Client: An arginine on a helix of my target, a DUF1652 domain-containing protein from Pseudomonas, meets my nanobody through packing, a hydrogen bond and a salt bridge.

The target sequence is: MFLSALELRNIIESSFLPRRCQCTLSPDLSMTVKVYADGETDHLDLLKTGIDARRLNGCREINELIAGLRTDLQHHYIEPGHTQPMRKAL

The starting nanobody is: QVQLQESGGGLVQAGGSLRLSCAASGNISYILSMGWYRQAPGKEREFVAGIMRGLKPDYADSVKGRFTISRDNAKNTVYLQMNSLKPEDTAVYYCAVMVRRRGGSLGPELYWGQGTQVTVSS

Structure prediction before any mutation:
Amino acid sequence: MFLSALELRNIIESSFLPRRCQCTLSPDLSMTVKVYADGETDHLDLLKTGIDARRLNGCREINELIAGLRTDLQHHYIEPGHTQPMRKAL
Amino acid sequence: QVQLQESGGGLVQAGGSLRLSCAASGNISYILSMGWYRQAPGKEREFVAGIMRGLKPDYADSVKGRFTISRDNAKNTVYLQMNSLKPEDTAVYYCAVMVRRRGGSLGPELYWGQGTQVTVSS
Repeated sequence: MFLSALELRNIIESSFLPRRCQCTLSPDLSMTVKVYADGETDHLDLLKTGIDARRLNGCREINELIAGLRTDLQHHYIEPGHTQPMRKAL
Repeated sequence: QVQLQESGGGLVQAGGSLRLSCAASGNISYILSMGWYRQAPGKEREFVAGIMRGLKPDYADSVKGRFTISRDNAKNTVYLQMNSLKPEDTAVYYCAVMVRRRGGSLGPELYWGQGTQVTVSS
């Protein structure tokens, strides 16, 4: 059972609503997931890169991915080397 | 928070059928996926079948063609129809449900049922 890139992105991005989530897929099927902080900011609470989309073939694999992203989000994981935008003051 | 109610297990002769049910209730905004795992004595828990919103059902190779998973969205209930049962299907079957709770900020979370015994005699 294979997913289209659009279906996979929709599942992941909708999983984190109402948080803004951007899932992008490169031509080599490496996937990046960004989850933004609440509010009017481009500050990330999660940046995960290097996800091998070729392994995401079914419900089991997608569930494992989303559970891992939830854990990463709880810990505000940011892939090393990324420079964050400055948070707006409220 | 979220409760899972499993039913439908029991003892059956080889070649027989059983239908498992798992109903989710409580603080639920939406259910991303529902499915079944099983664990036989002395073995690791293994995936059996799963249903995810927007996807065709997914099955372990060992049960394809014999088991059918289905979901009743109005009742937040998943079913596993198990046909042509074999002694090697004997295990505790666990419902697994990926749920987004109301007011949660971290995305969907995995919940497990208590397990129901399925025993297939030869």

Consultant: That is target Arg70, facing the binder's CDR3 loop. Numbering is sequential along each chain, not by antibody convention, and every substitution is in the binder. All structures and binding effects here are computed, not measured.

Client: What's the binding outcome of proline in place of Leu106?

Consultant: A large predicted reduction against the starting design, our baseline. In CDR3, Leu106 rests against target Arg70, Leu73 and Gln74. Proline shortens that reach and constrains the backbone, which may be why no reliable complex emerges.

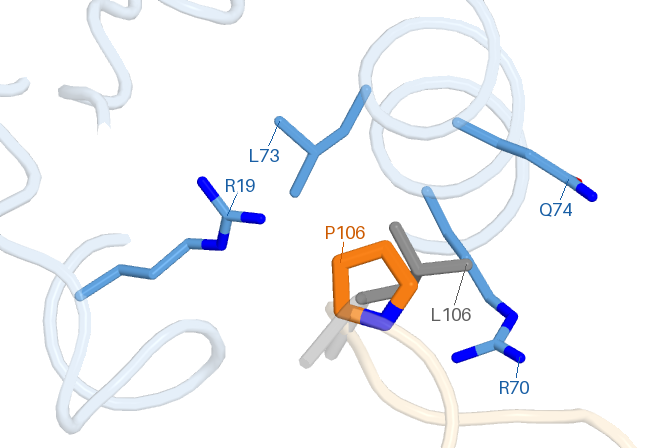
Proline in place of Leu106 near target Arg70, Leu73 and Gln74, with the old side chain gray, the new one orange and target residues blue. Throughout, dashed lines are the polar contacts of just the one model drawn; a bond that most other predictions lack is treated as absent in the text.

Client: Do glutamate in place of Pro57, lysine in place of Arg100 and asparagine in place of Leu106 compromise binding?

Consultant: Yes, severely, in the prediction. Pro57 only grazes target Met1, but Arg100 hydrogen-bonds to the target backbone at Ser15 and Leu17. Lysine offers fewer bonding directions, and asparagine lacks leucine's nonpolar surface. The candidate's placement is uncertain, and the effects can't be separated.

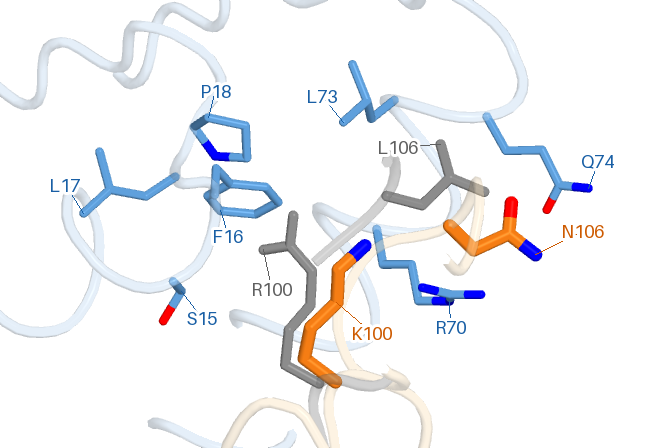
Asparagine in place of Leu106 and lysine in place of Arg100, near target Ser15, Leu17 and Leu73.

Client: Summarise the consequence of glutamate in place of Pro108.

Consultant: Sharply reduced predicted binding, with no dependable pose. Pro108 lies against target Ser15 and Ile66. Glutamate probably loosens CDR3 while bringing charge to a partly hydrophobic surface.

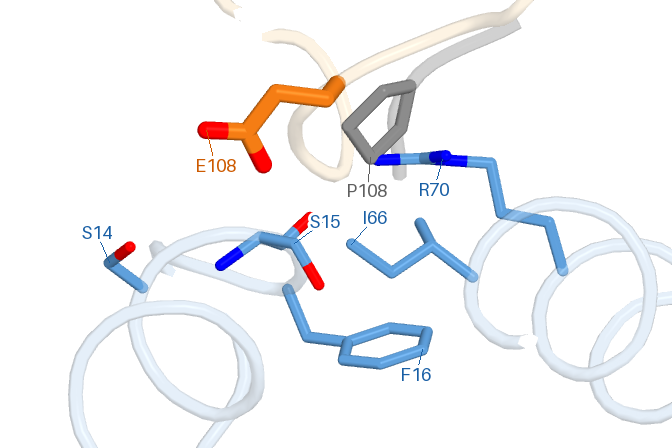
Glutamate in place of Pro108, near target Ser15 and Ile66.

Client: What happens to affinity with serine in place of Leu106?

Consultant: Predicted affinity falls steeply, and the binding mode is unresolved. Serine lacks proline's backbone constraint, so the likely shared problem is losing leucine's packing around target Leu73.

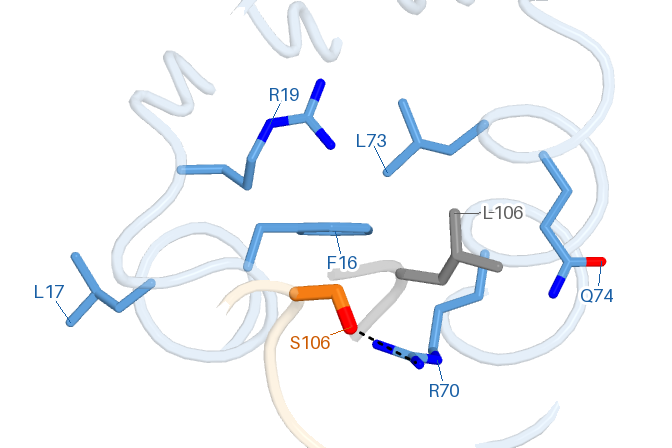
Serine in place of Leu106, near target Arg70, Leu73 and Gln74.

Client: Is a candidate with valine in place of Tyr30, phenylalanine in place of Gly50 and glutamate in place of Ser105 the better binder?

Consultant: No, it's predicted worse. Valine can't reproduce Tyr30's hydrogen bonds to the backbone of target Ser14 and Ser15. Phenylalanine may crowd target Cys59, which Gly50 just brushes. Ser105 bonds to target Arg19 through its own backbone, as glutamate could, but no trustworthy pose shows which substitution matters.

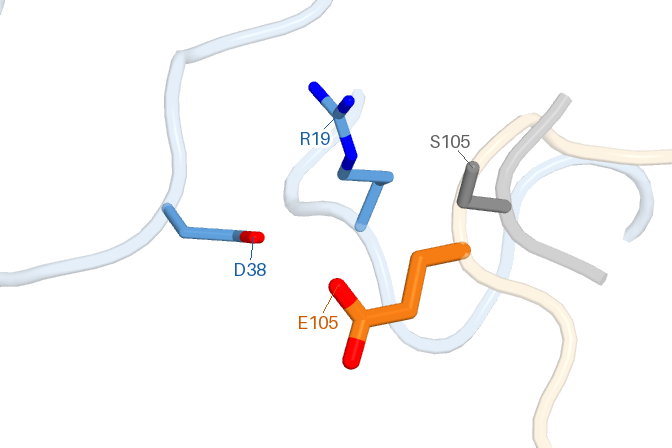
Glutamate in place of Ser105, near target Arg19 and Asp38.

Client: What's the outcome of leucine in place of Gly107?

Consultant: A large computed reduction. Gly107's backbone hydrogen-bonds to target Arg70. The new contacts are uncertain, but a bulky side chain could distort this stretch of CDR3.

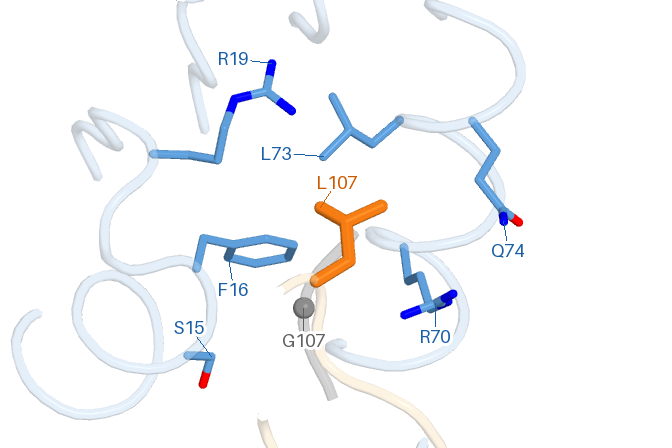
Leucine in place of Gly107, near target Phe16 and Arg70.

Client: Do threonine in place of Asp58, leucine in place of Ser105 and lysine in place of Leu106 compromise binding?

Consultant: Yes, modelled binding is far weaker, with no settled pose. Asp58's hydrogen bond to the backbone of target Cys59 is at risk, as are Ser105's bond to target Arg19 and Leu106's packing. Any of these could contribute.

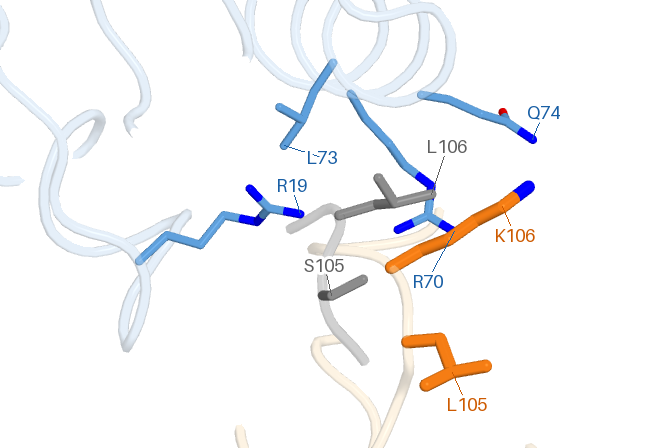
Lysine in place of Leu106 and leucine in place of Ser105, near target Arg19, Arg70 and Leu73.

Client: Summarise the effect of arginine in place of Lys56.

Consultant: Essentially unaltered predicted binding, so the starting design remains the baseline. Lys56 in CDR2 skims target Met1, while arginine keeps the charge but finds no lasting partner. Binder Asp58 gains contacts with target Gly58 through Arg60, and binder Arg100 loses its bond to target Ser15.

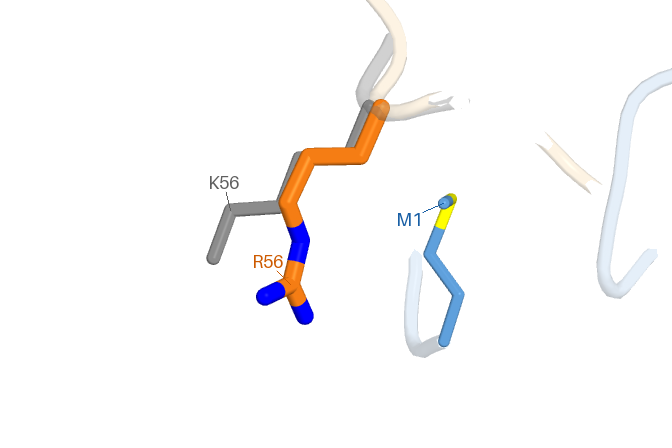
Arginine in place of Lys56, near target Met1.

Client: What happens to affinity with alanine in place of Val99?

Consultant: Predicted affinity rises, and this becomes the baseline. Neither residue steadily touches the target, so the smaller side chain may act by letting its CDR3 neighbours resettle. Met98 trades target Asn63 for Ile66, and Arg100 gains a hydrogen bond to the backbone of target Ser14.

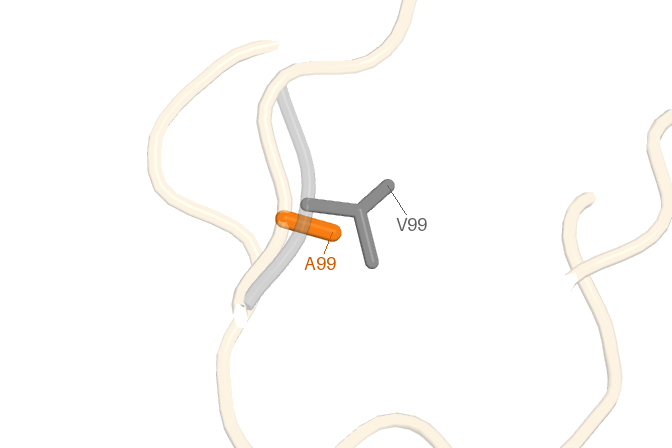
Alanine in place of Val99, with no target residue close enough to draw.

Client: Does arginine in place of Leu110 make the better binder?

Consultant: Yes, it's predicted better, and joins Ala99 in the baseline. Leucine has no stable target contact, whereas arginine just reaches target Asn63 and Glu64, and binder Met98 regains its Asn63 contact. Attraction to the negatively charged Glu64 plausibly helps.

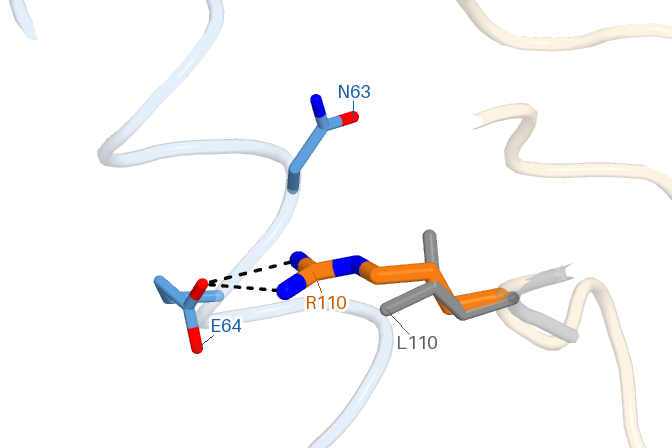
Arginine in place of Leu110, near target Asn63 and Glu64.

Client: What's the outcome of phenylalanine in place of Leu32?

Consultant: A large predicted reduction. Leu32 in CDR1 leans on target Ile66, but the ring lies against target Ser14 and Ser15 instead, and binder Arg100 stops packing against target Leu17. In these surroundings, phenylalanine seems to exchange a hydrophobic partner for less suitable polar ones.

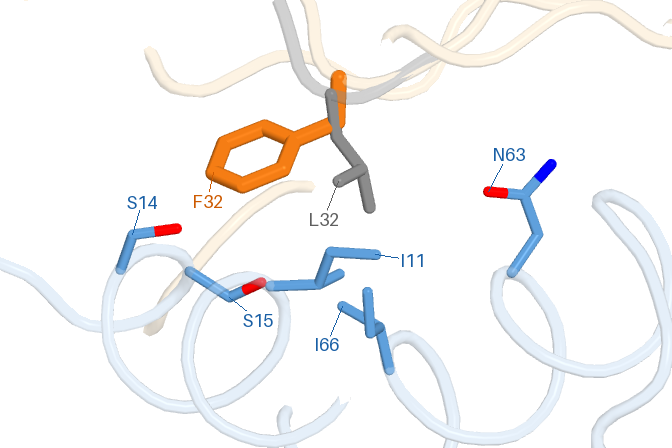
Phenylalanine in place of Leu32, near target Ser14, Ser15 and Ile66.

Client: Does valine in place of Asp58 compromise binding?

Consultant: Yes, heavily, by the prediction, which yields no convincing complex. Asp58 now hydrogen-bonds to the backbone of target Cys59 and Arg60. Valine's side chain can't, which presumably outweighs any relief from repulsion by target Glu61.

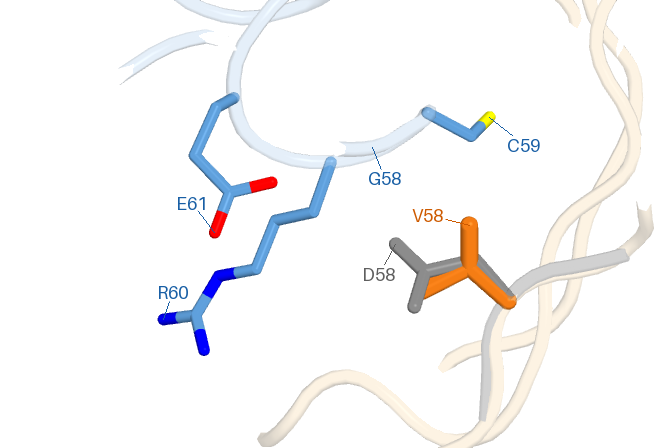
Valine in place of Asp58, near target Cys59, Arg60 and Glu61.

Client: Summarise the consequence of serine in place of Met98.

Consultant: Greatly reduced computed binding. Methionine spans target Asn63, Ile66 and Ala67, while serine only hydrogen-bonds to Asn63. That appears poor compensation for uncovering the helix's nonpolar surface.

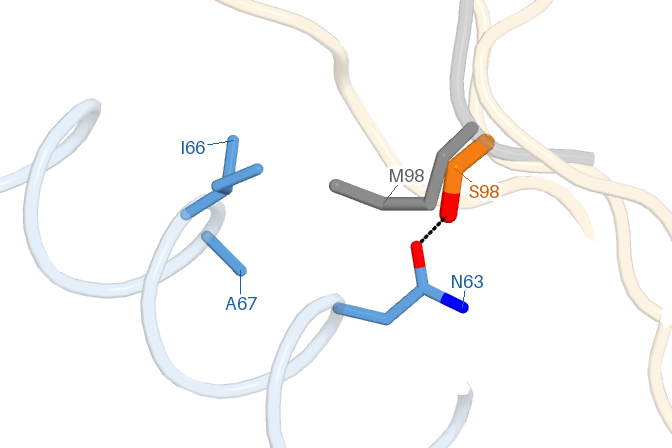
Serine in place of Met98, near target Asn63, Ile66 and Ala67.

Client: What happens to affinity with phenylalanine in place of Leu32, isoleucine in place of Met52 and methionine in place of Ser105?

Consultant: Predicted affinity rises, and all three enter the baseline. Phe32 now keeps target Ile66 and adds Ile11, Ser15 and Ile62. Ile52 retains target Cys59 and Ile62 but gives up Ile11, which binder Leu55 also leaves. Met105 preserves the backbone bond to target Arg19 and adds packing against it and Pro18. Since phenylalanine alone fares badly, the shorter Ile52 may be making room for the ring, though no candidate isolates that pairing.

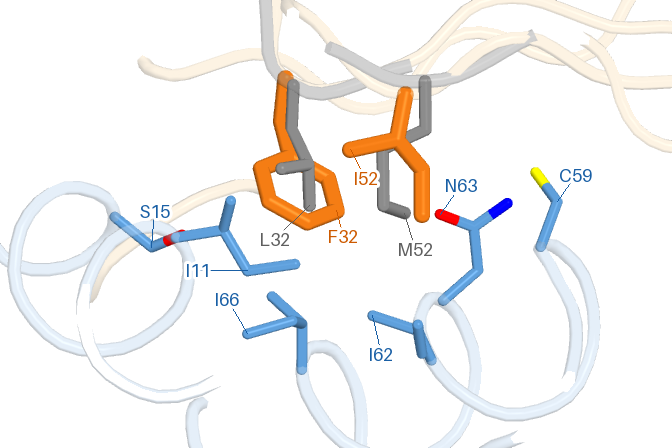
Phenylalanine in place of Leu32 and isoleucine in place of Met52, near target Ile11, Ile62 and Ile66.

Client: Does serine in place of Gly104 make the better binder?

Consultant: No, it's predicted comparable, so glycine stays. Gly104 only brushes target Pro18, and serine holds no contact. Binder Phe32 and Arg100 lose packing against target Ser15 and Leu17 respectively, apparently at little cost.

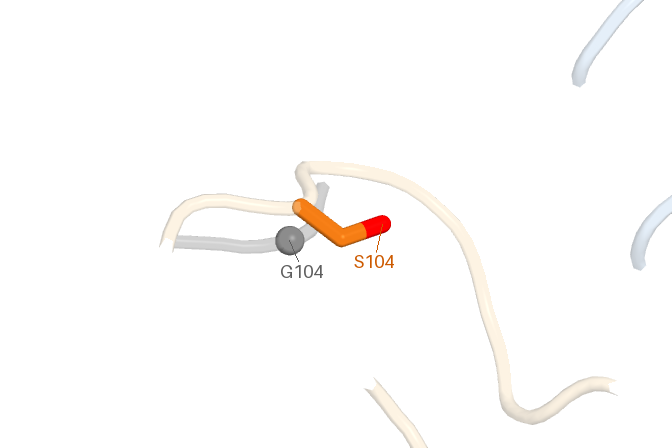
Serine in place of Gly104, with no target residue close enough to draw.

Client: What's the outcome of glycine in place of Lys56?

Consultant: A large predicted reduction, with no reliable pose. Contacts don't explain it, since Lys56 has no steady target partner. Given that arginine is tolerated, glycine may make CDR2 too flexible.

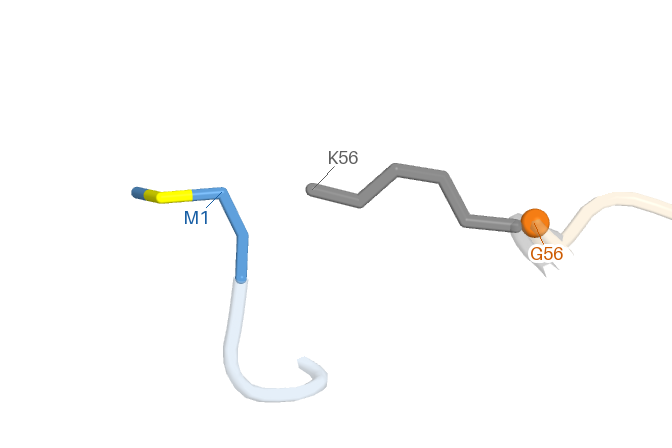
Glycine in place of Lys56, near target Met1.

Client: Do tyrosine in place of Phe32, tyrosine in place of Ile52 and methionine in place of Lys56 compromise binding?

Consultant: Yes, predicted binding is far worse, and the new contacts are unresolved. Phe32 and Ile52 both meet target Ile62, where extra bulk and hydroxyl groups may fit poorly. Losing Lys56 could also matter indirectly.

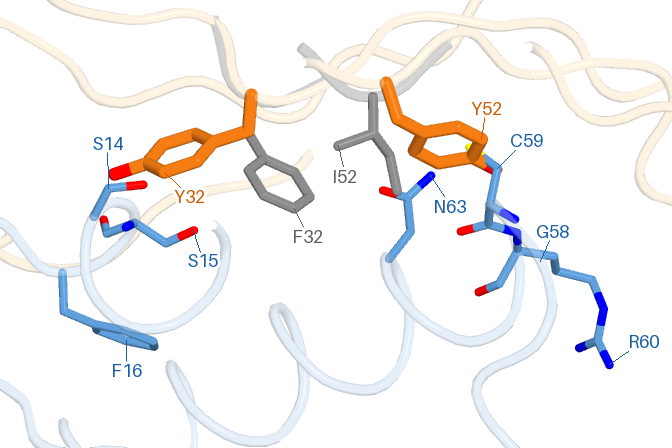
Tyrosines in place of Phe32 and Ile52, near target Ser15, Cys59 and Asn63.

Client: Which design comes out best overall?

Consultant: The one carrying Phe32, Ile52, Ala99, Met105 and Arg110. It is predicted to bind far better than the start, with a confidently modelled interface in which Arg110 forms a salt bridge with target Glu64.

Its sequence is: QVQLQESGGGLVQAGGSLRLSCAASGNISYIFSMGWYRQAPGKEREFVAGIIRGLKPDYADSVKGRFTISRDNAKNTVYLQMNSLKPEDTAVYYCAVMARRRGGMLGPERYWGQGTQVTVSS

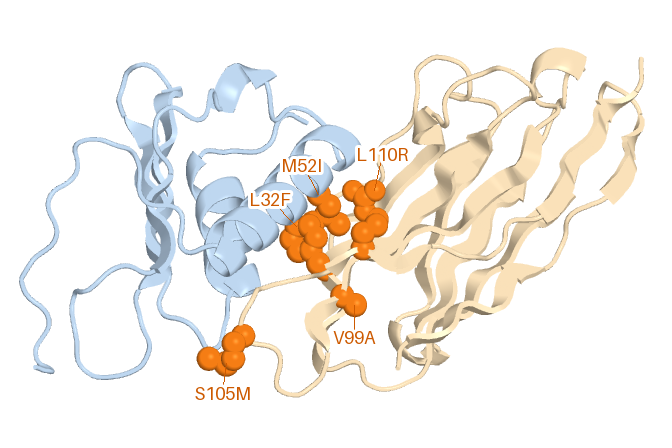
The final complex, with the target pale blue, the binder pale orange and side chains that differ from the start as orange spheres.

Client: So what does this target want from a binder?

Consultant: The predictions favor fitted nonpolar side chains against its helices: binder Phe32 together with Ile52 around target Ile62, Met98 and Pro108 on target Ile66, and Leu106 by target Leu73. Binder Met105 extends that cover to target Pro18. Around this core, the binder's Asp58 and Arg100 hydrogen-bond to target backbone, while its Glu109 and Arg110 pair with target Arg70 and Glu64. Small residues are favored at binder positions 99 and 107.

The predictions argue against polar or charged replacements at binder positions 98, 106 and 108, proline at 106, valine at 58 and glycine at 56. They also discourage introducing phenylalanine at 32 on its own, since its fit appears to depend on the surrounding side chains.